Engineer: The target is a MaoC family dehydratase from Skermania sp. ID1734, with this sequence: MIGSHHRYSDYYEVGREKIREYARAVQDAHPAHHREPLVAPLTFTSSFGMLAVVEFFVAQRIKVDFERILHTEQRFVYHRPLQVGDRLYCDVYFDAYREVGPSATIVVRAEITDVAGEPVQTITASLVKATGSR

The starting binder is a nanobody, numbered sequentially along its chain: DVQLVESGGGVVQPGGSLRLSCVASGYTSSPFYMGWYRQAPGKEREKVAHIYLKKYIEYADSAKGRFTISRDESKNTVYLQMNSLRPEDTAAYYCRAGWLPGFIFYWGQGTLVTVSS

Structure prediction before any mutation:
């Protein structure tokens, strides 16, 4: 399980309207997110990365109750800025698993790349779940 | 603010059909999870069906073969087609939807389904 890998089945295209919608939703009024040239807010890719993580759990047949999981930490490494029109791909890795009493911490890493395979962002997420069978 | 609004409940005879709808609003992104739960009087709320990542569908045993969950991505709407309804399907039906990245889930207010002669 640790060291397992999954390539997300689809890609995400960075659109100018989605950048503006996201900036409004997180109440980020910085001009770079609303005026040309558009720059995405720093957490813009979180939803894409976590979609890939959910698909990873399904593909690996890891039973996770998404309704009871806690997303406790998320770290970003930014390799380059997002640009409108970027087509992003994601590879998910299972980095760590630790049980403490009735809970387990899962660490997953989403490596986001462009069409040339060049790194764009790395997102590392810590998730806590119950250790019981479900 | 996120709102989940159910519709389509009503009174129907055994063997009848109903189609429930739930529209999610308040976020600009689509929910990764949408599902249906129900709660009969005196019973605990139970899952009926869910769909996540637009394609992974699971049904409770009591729903298999009679109910179909489906989703219209363009409208953030989930449907539950309920066929061959039985008196034991009488319950309040609740929509549930979840968003990423934080795994944040919300409940609708419910729509009542009554199956009786």
């Amino acid at each position: 399980m640790i060291g397992s890998h999954h390539r997300y089945s689809d890609y995400y295209e960075v659109g100018r309207e989605k950048i503006r919608e996201y900036a409004r939703a997180v109440q980020d009024a910085h001009p770079a997110h609303h005026r040309e040239p558009l720059v995405a807010p720093l957490t813009f890719t979180s939803s894409f990365g976590m979609l890939a993580v959910v698909e990873f759990f399904v593909a690996q047949r890891i039973k996770v109750d998404f309704e009871r999981i806690l997303h406790t930490e998320q770290r970003f490494v930014y390799h380059r800025p997002l640009q409108v029109g970027d087509r992003l791909y994601c590879d998910v890795y299972f980095d760590a698993y630790r049980e403490v009493g009735p809970s387990a911490t899962i660490v997953v890493r989403a490596e986001i790349t462009d069409v040339a395979g060049e790194p764009v962002q790395t997102i590392t997420a810590s998730l806590v779940k119950a250790t019981g069978s479900r | 603010d996120v709102q989940l609004v159910e519709s389509g409940g009503g009174v129907v005879q055994p063997g009848g059909s109903l189609r429930l709808s739930c529209v999610a609003s308040g976020y600009t992104s689509s929910p990764f999870y949408m599902g249906w739960y129900r709660q009969a009087p005196g019973k605990e709320r139970e899952k009926v069906a869910h769909i996540y990542l637009k394609k992974y569908i699971e049904y409770a045993d009591s729903a298999k073969g009679r109910f179909t969950i489906s989703r219209d991505e363009s409208k953030n709407t989930v449907y539950l087609q309920m066929n061959s309804l039985r008196p034991e399907d009488t319950a309040a039906y609740y929509c549930r939807a979840g968003w990423l990245p934080g795994f944040i889930f919300y409940w609708g207010q419910g729509t009542l389904v009554t199956v009786s002669s």

None of these binders has been made or tested; structures and binding effects alike are predictions.

Is the variant with L100Y and G102Q, both in CDR3, predicted to bind more strongly than the starting design, our baseline?

Analyst: No, far more weakly. The binder's Leu100 lies against the target's helical residues Met50, Leu51 and Val54, with a backbone hydrogen bond to Ser47, while its Gly102 just grazes the target's His71. The variant cannot be placed reliably. Both substitutions add bulk, so either might crowd the interface.

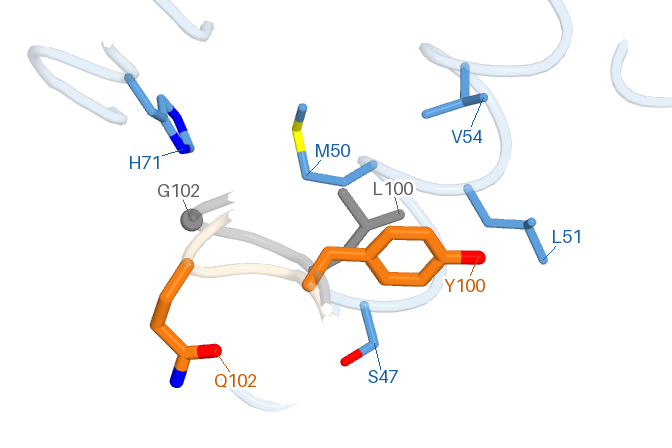
L100Y and G102Q near the target's Ser47, Met50, Leu51, Val54 and His71, with old side chains gray, new ones orange and target residues blue. Each close-up shows one of several predicted models, with close polar atoms joined by dashes; the text follows the consensus of the predictions, so the two can differ.

Engineer: Consider L100F alone. Does it raise, lower or preserve predicted binding?

Analyst: It lowers it sharply, again with no dependable binding arrangement. Phenylalanine is hydrophobic like leucine, so I infer a problem of shape: a rigid ring may not fit beside the target's Met50 and Leu51.

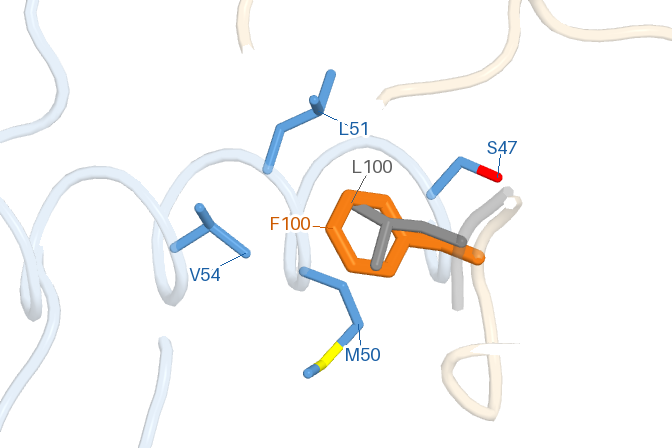
L100F beside the target's Ser47, Met50, Leu51 and Val54.

Engineer: What does R96Y, also in CDR3, do to the modelled affinity?

Analyst: It lowers it. The binder's Arg96 forms a salt bridge with Glu67, on a target loop. Tyrosine still touches Glu67 but has no positive charge to pair with it, which probably explains the loss.

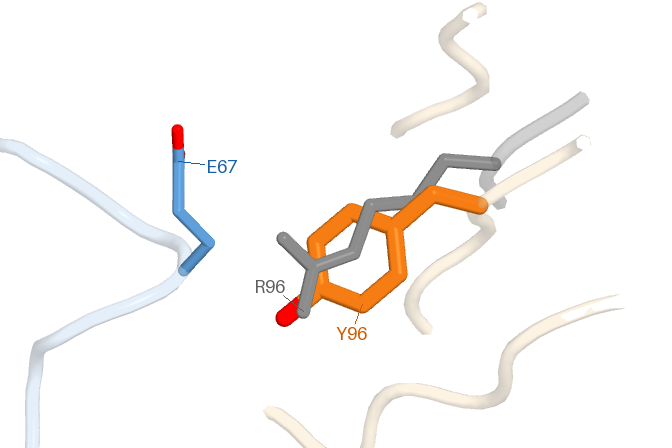
R96Y beside the target's Glu67.

Engineer: Is the L100M variant expected to be a stronger binder than the baseline?

Analyst: No, weaker. Methionine keeps the contacts with the target's Met50, Leu51 and Val54, but the backbone hydrogen bond to Ser47 goes. The binder's Pro101 leaves Ser46 and Met50, and its Lys47 loses a salt bridge to Glu67, although its Tyr56 gains contacts. The longer side chain may shift how CDR3 sits.

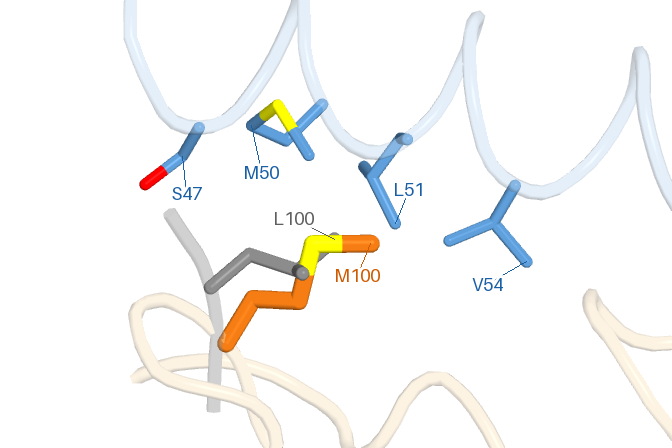
L100M beside the target's Ser47, Met50, Leu51 and Val54.

Engineer: Consider F32I in CDR1 with L53R in CDR2. Do they raise, lower or preserve computed binding?

Analyst: They lower it greatly. The binder's Phe32 rests on the target's Val54 and Phe66, and its Leu53 on Val54 and Glu55. The variant's position is too uncertain to read contacts from. Losing a ring or bringing charge to this hydrophobic patch could each be responsible.

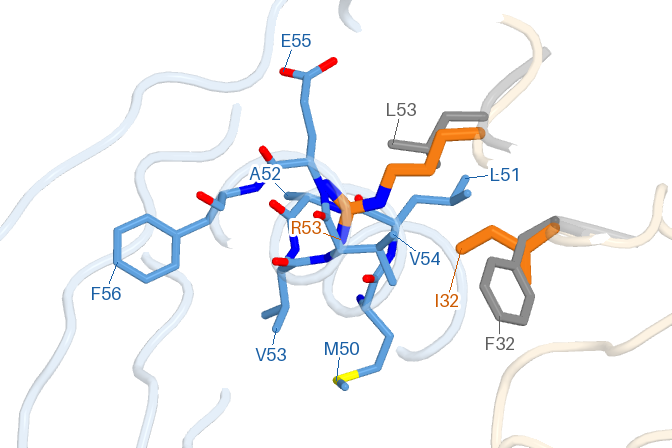
F32I and L53R, overlaid on the earlier design's pose, along the target's Met50 to Phe56.

Engineer: What does S29F, in CDR1, do to predicted affinity?

Analyst: It raises it, and this becomes the baseline. The binder's Ser29 has no consistent partner, whereas phenylalanine nestles among the target's Lys18, Tyr22, Phe44 and Ser47. The binder's neighboring Thr28 also settles against Lys18 and Tyr22. The ring likely covers a partly aromatic surface that serine leaves unused.

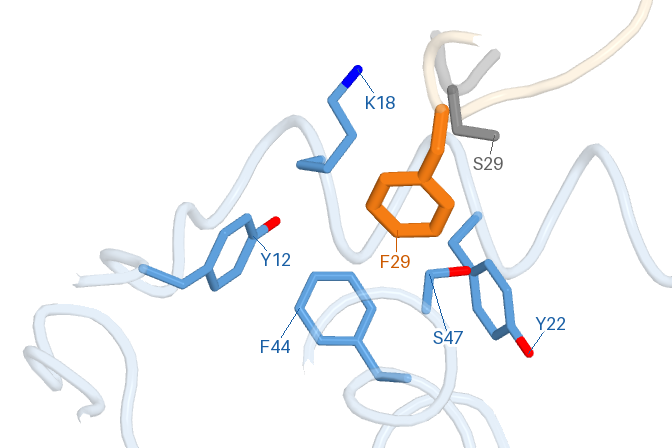
S29F with the target's Tyr12, Lys18, Tyr22, Phe44 and Ser47.

Engineer: With Phe29 in place, is the T28E variant modelled as a stronger binder?

Analyst: No, a weaker one. Glutamate keeps threonine's backbone hydrogen bond to the target's Lys18 but gives up the snug contacts with Lys18 and Tyr22. It also brings a negative charge close to the target's Glu21, so repulsion probably contributes.

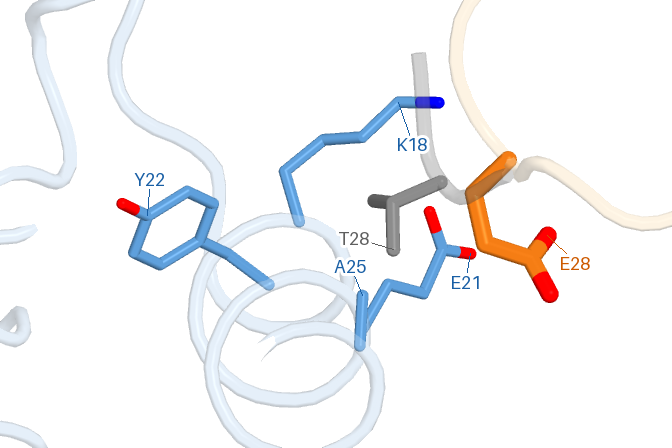
T28E near the target's Lys18, Glu21, Tyr22 and Ala25.

Engineer: Consider Y56F, in CDR2. Does it raise, lower or preserve expected binding?

Analyst: It roughly preserves it, and the baseline keeps Tyr56. Either ring leans on the target's Val58, suggesting that the hydroxyl adds little here.

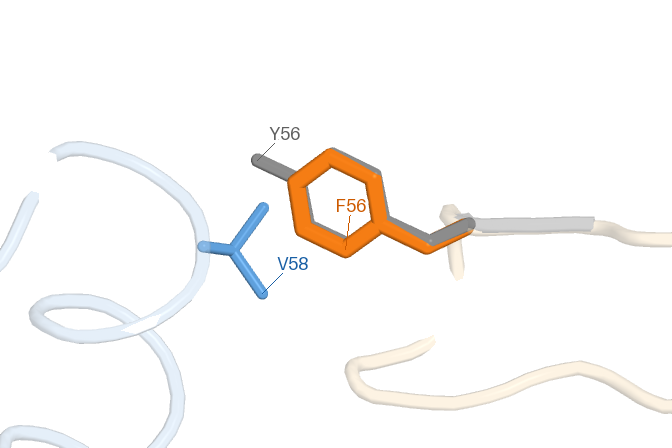
Y56F beside the target's Val58.

Engineer: What does F29Y do to the computed affinity?

Analyst: It lowers it. Tyrosine still meets the target's Ser47 but loses Lys18, Tyr22 and Phe44. The binder's Thr28 also loosens from Lys18 and Tyr22, and its Leu100 loses the hydrogen bond to Ser47. The hydroxyl may lack room or a polar partner, keeping the ring from seating.

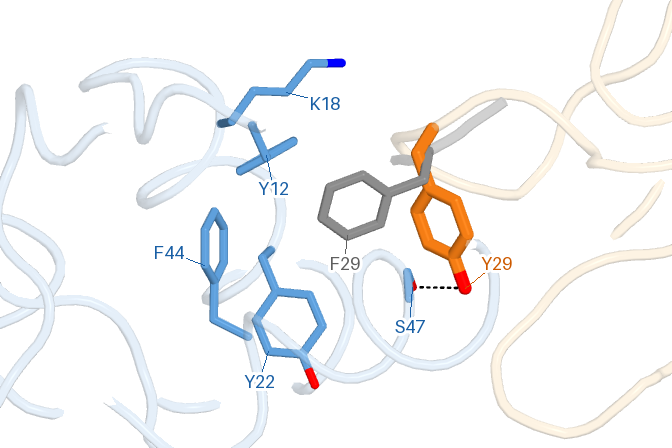
F29Y with the target's Tyr12, Lys18, Tyr22, Phe44 and Ser47.

Engineer: Is the F103D variant, changed in CDR3, a stronger binder in the predictions?

Analyst: No, much weaker, with no trustworthy placement. The binder's Phe103 sits among the target's Met50, Val54, Phe66 and Ile69, spanning helix and loop. Aspartate removes that ring and offers a charge to a nonpolar surface, where shedding its water would likely be costly.

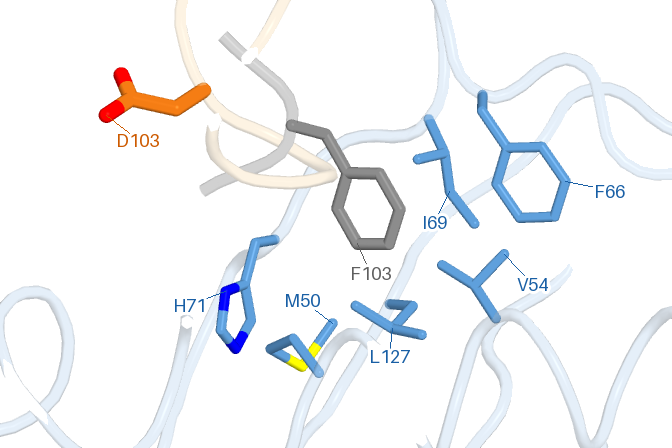
F103D with the target's Met50, Val54, Phe66, Ile69, His71 and Leu127.

Engineer: Consider P101M. Does it raise, lower or preserve modelled binding?

Analyst: It lowers it steeply. The binder's Pro101 touches the target's Ser46 and Met50, and its backbone hydrogen-bonds to His71. With methionine, how the binder sits is unclear. Proline restricts the backbone and may hold CDR3 in shape; methionine could also simply be too long.

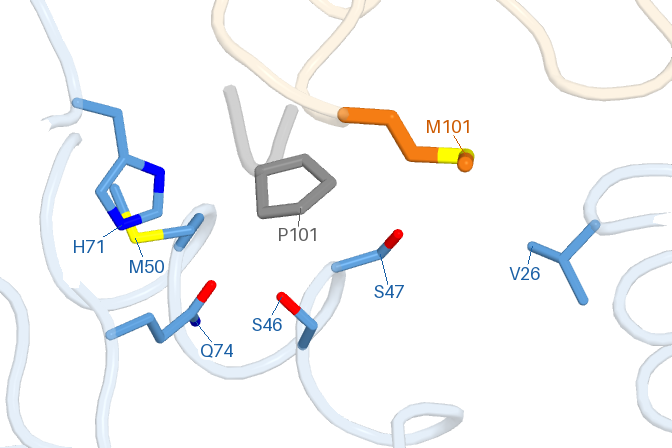
P101M near the target's Ser46, Ser47, Met50, His71 and Gln74.

Engineer: What is F105A, in CDR3, expected to do to affinity?

Analyst: Lower it by a wide margin. The binder's Phe105 covers the target's Phe66 and Glu67, and the alanine variant finds no convincing fit. A methyl group presumably cannot replace the ring's broad contact with that loop.

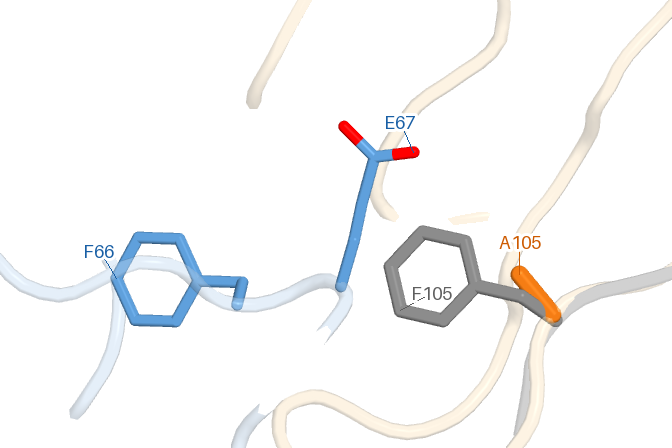
F105A, overlaid on the earlier design's pose, beside the target's Phe66 and Glu67.

Engineer: Is the L100V variant predicted to bind more strongly than the baseline?

Analyst: Yes, and it becomes the new baseline. Valine gives up the target's Val54 but keeps Met50, Leu51 and the Ser47 hydrogen bond, and now nestles against Ser47 too. The binder's Phe29 reaches Tyr12, its Tyr56 reaches Glu55, and its Lys54 pairs with Asp10, while its Lys47 loses Glu67 and its Leu53 loses Val54. A compact side chain may let the binder seat better, consistent with the losses from larger ones here.

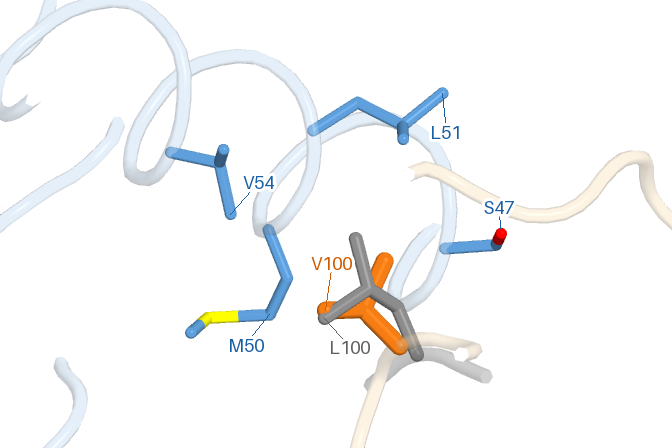
L100V beside the target's Ser47, Met50, Leu51 and Val54.

Engineer: Consider F103L on that baseline. Does it raise, lower or preserve predicted binding?

Analyst: It lowers it drastically. The binder's Phe103 touches the target's Met50, Val54, Phe66, Ile69 and now His71, while leucine holds none of them consistently. Other contacts go too, including the hydrogen bond from the binder's Val100 to Ser47. Hydrophobicity alone seems insufficient without the ring's reach and flat shape.

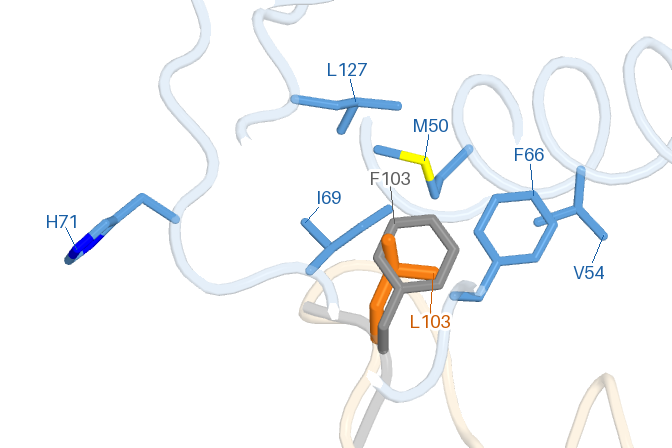
F103L with the target's Met50, Val54, Phe66, Ile69, His71 and Leu127.

Engineer: What do V100I and F105W together do to modelled affinity?

Analyst: They lower it a great deal. Isoleucine keeps the target's Met50 and Leu51 but loses Ser47, hydrogen bond included. Tryptophan keeps Phe66 and Glu67 and adds a hydrogen bond to the Phe66 backbone. The binder's Phe29 loses Tyr12, while its Lys55 gains a hydrogen bond to Ser9. These mixed changes don't explain so large a drop, and neither substitution can be singled out.

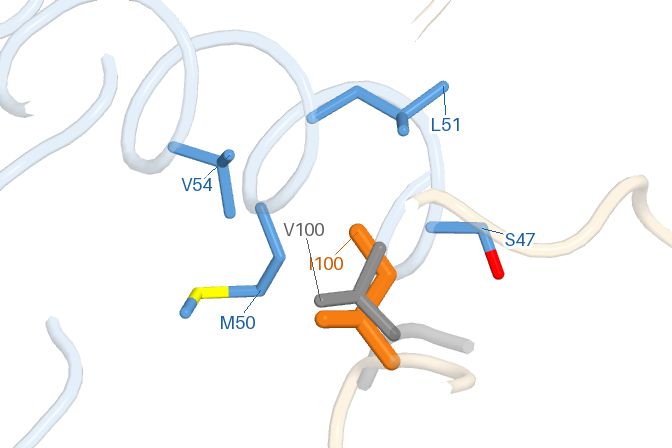
V100I beside the target's Ser47, Met50, Leu51 and Val54.

Engineer: Is the variant with T28N and F32P computed to be a stronger binder?

Analyst: No, far weaker, and its placement is unreliable. The binder's Thr28 meets the target's Lys18, Glu21 and Tyr22, and its Phe32 meets Val54 and Phe66. Proline removes the ring and might distort CDR1, but asparagine's share of the loss is unknown.

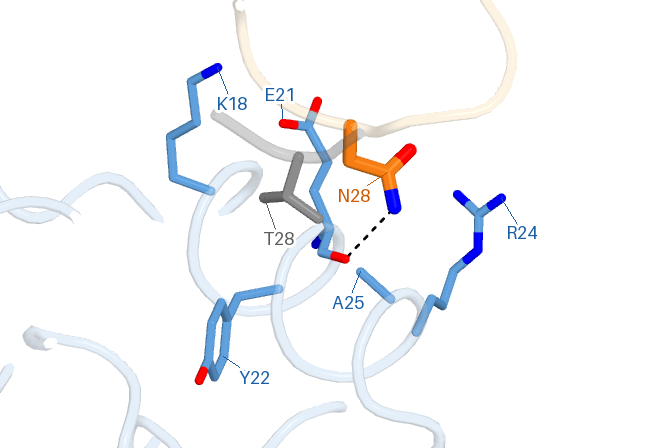
T28N near the target's Lys18, Glu21, Tyr22, Arg24 and Ala25.

Engineer: Consider Y33F in CDR1 with Y52L in CDR2. Do they raise, lower or preserve expected binding?

Analyst: They raise it, and both enter the baseline. The binder's Tyr33 hydrogen-bonds to the target's Glu67 in the starting design but has no stable partner by now; phenylalanine rests against Glu67. Leu52 keeps the target's Phe66 and trades Val58 for Val54. The binder's Lys47 regains its Glu67 salt bridge and its Leu53 moves from Leu51 back to Val54, while the contacts its Lys54 and Tyr56 gained with Asp10 and Glu55 go. Less polar side chains may fit more closely here, but neither substitution can take the credit alone.

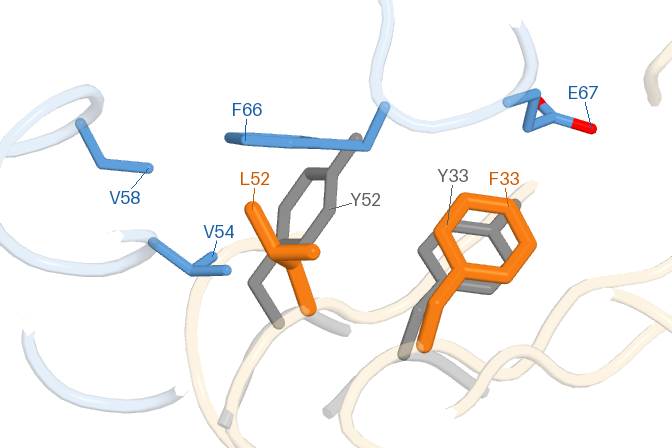
Y33F and Y52L with the target's Val54, Val58, Phe66 and Glu67.

Engineer: What do R96K and F103W do to predicted affinity?

Analyst: They lower it. Lysine keeps the salt bridge to the target's Glu67. Tryptophan keeps phenylalanine's partners, reaches Leu127 and hydrogen-bonds to His71. However, the binder's Gly102 loses its own backbone hydrogen bond to His71, and its Phe29 loses Phe44. The larger ring might displace CDR3, or lysine might substitute imperfectly for arginine; the pair leaves that open.

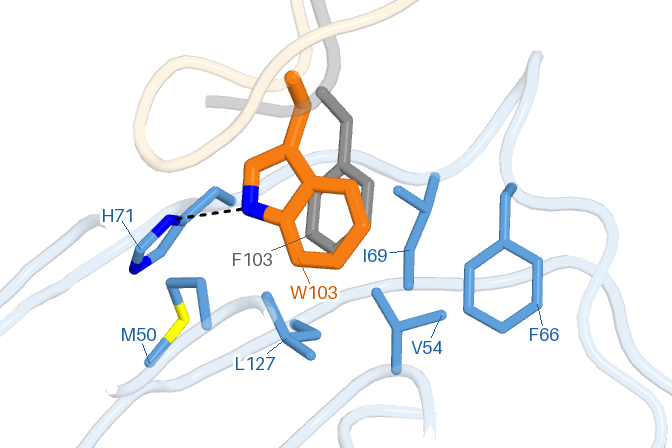
F103W with the target's Met50, Val54, Phe66, Ile69, His71 and Leu127.

Engineer: Which design is best overall?

Analyst: The one carrying S29F, Y33F, Y52L and L100V, which has a confidently modelled interface and is predicted to bind far better than the start. Its sequence is: DVQLVESGGGVVQPGGSLRLSCVASGYTFSPFFMGWYRQAPGKEREKVAHILLKKYIEYADSAKGRFTISRDESKNTVYLQMNSLRPEDTAAYYCRAGWVPGFIFYWGQGTLVTVSS

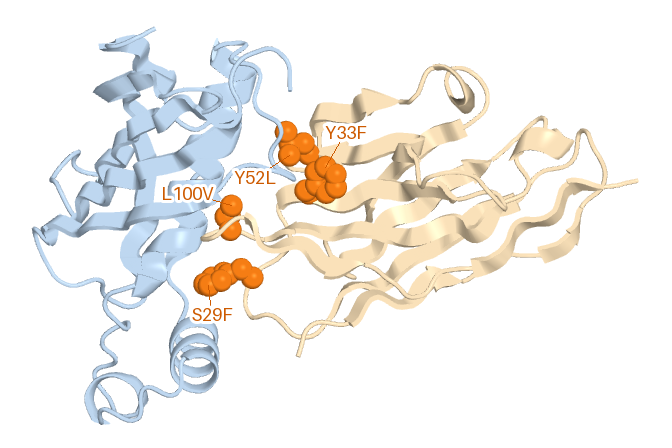
The final complex, with the target pale blue, the binder pale orange and side chains that differ from the start as orange spheres.

Engineer: What does this target want from a binder?

Analyst: The predictions favor closely fitted hydrophobic side chains over the target's Met50, Leu51, Val54 and Phe66. In the binder's CDR3, that means compact valine at 100, proline at 101, and phenylalanine at 103 and 105. The binder's Phe32, Leu52 and Leu53 complete that cover, though their evidence comes from paired substitutions. Either tyrosine or phenylalanine serves at binder position 56.

Near the target's Tyr22 and Phe44, they favor phenylalanine at binder position 29, with threonine at 28. Around the target's Glu67, they favor positive charge from the binder's Arg96, accompanied by Lys47, a hydrogen bond from Tyr37 and the ring of Phe33.

On the binder, they disfavor rings or methionine at 100, methionine at 101, giving up the rings at 103 or 105, a hydroxyl on the ring at 29, and negative charge at 28 or 103. Extra bulk pays in the predictions at position 29, where serine leaves surface unused, but not at 100, where the fit already appears tight.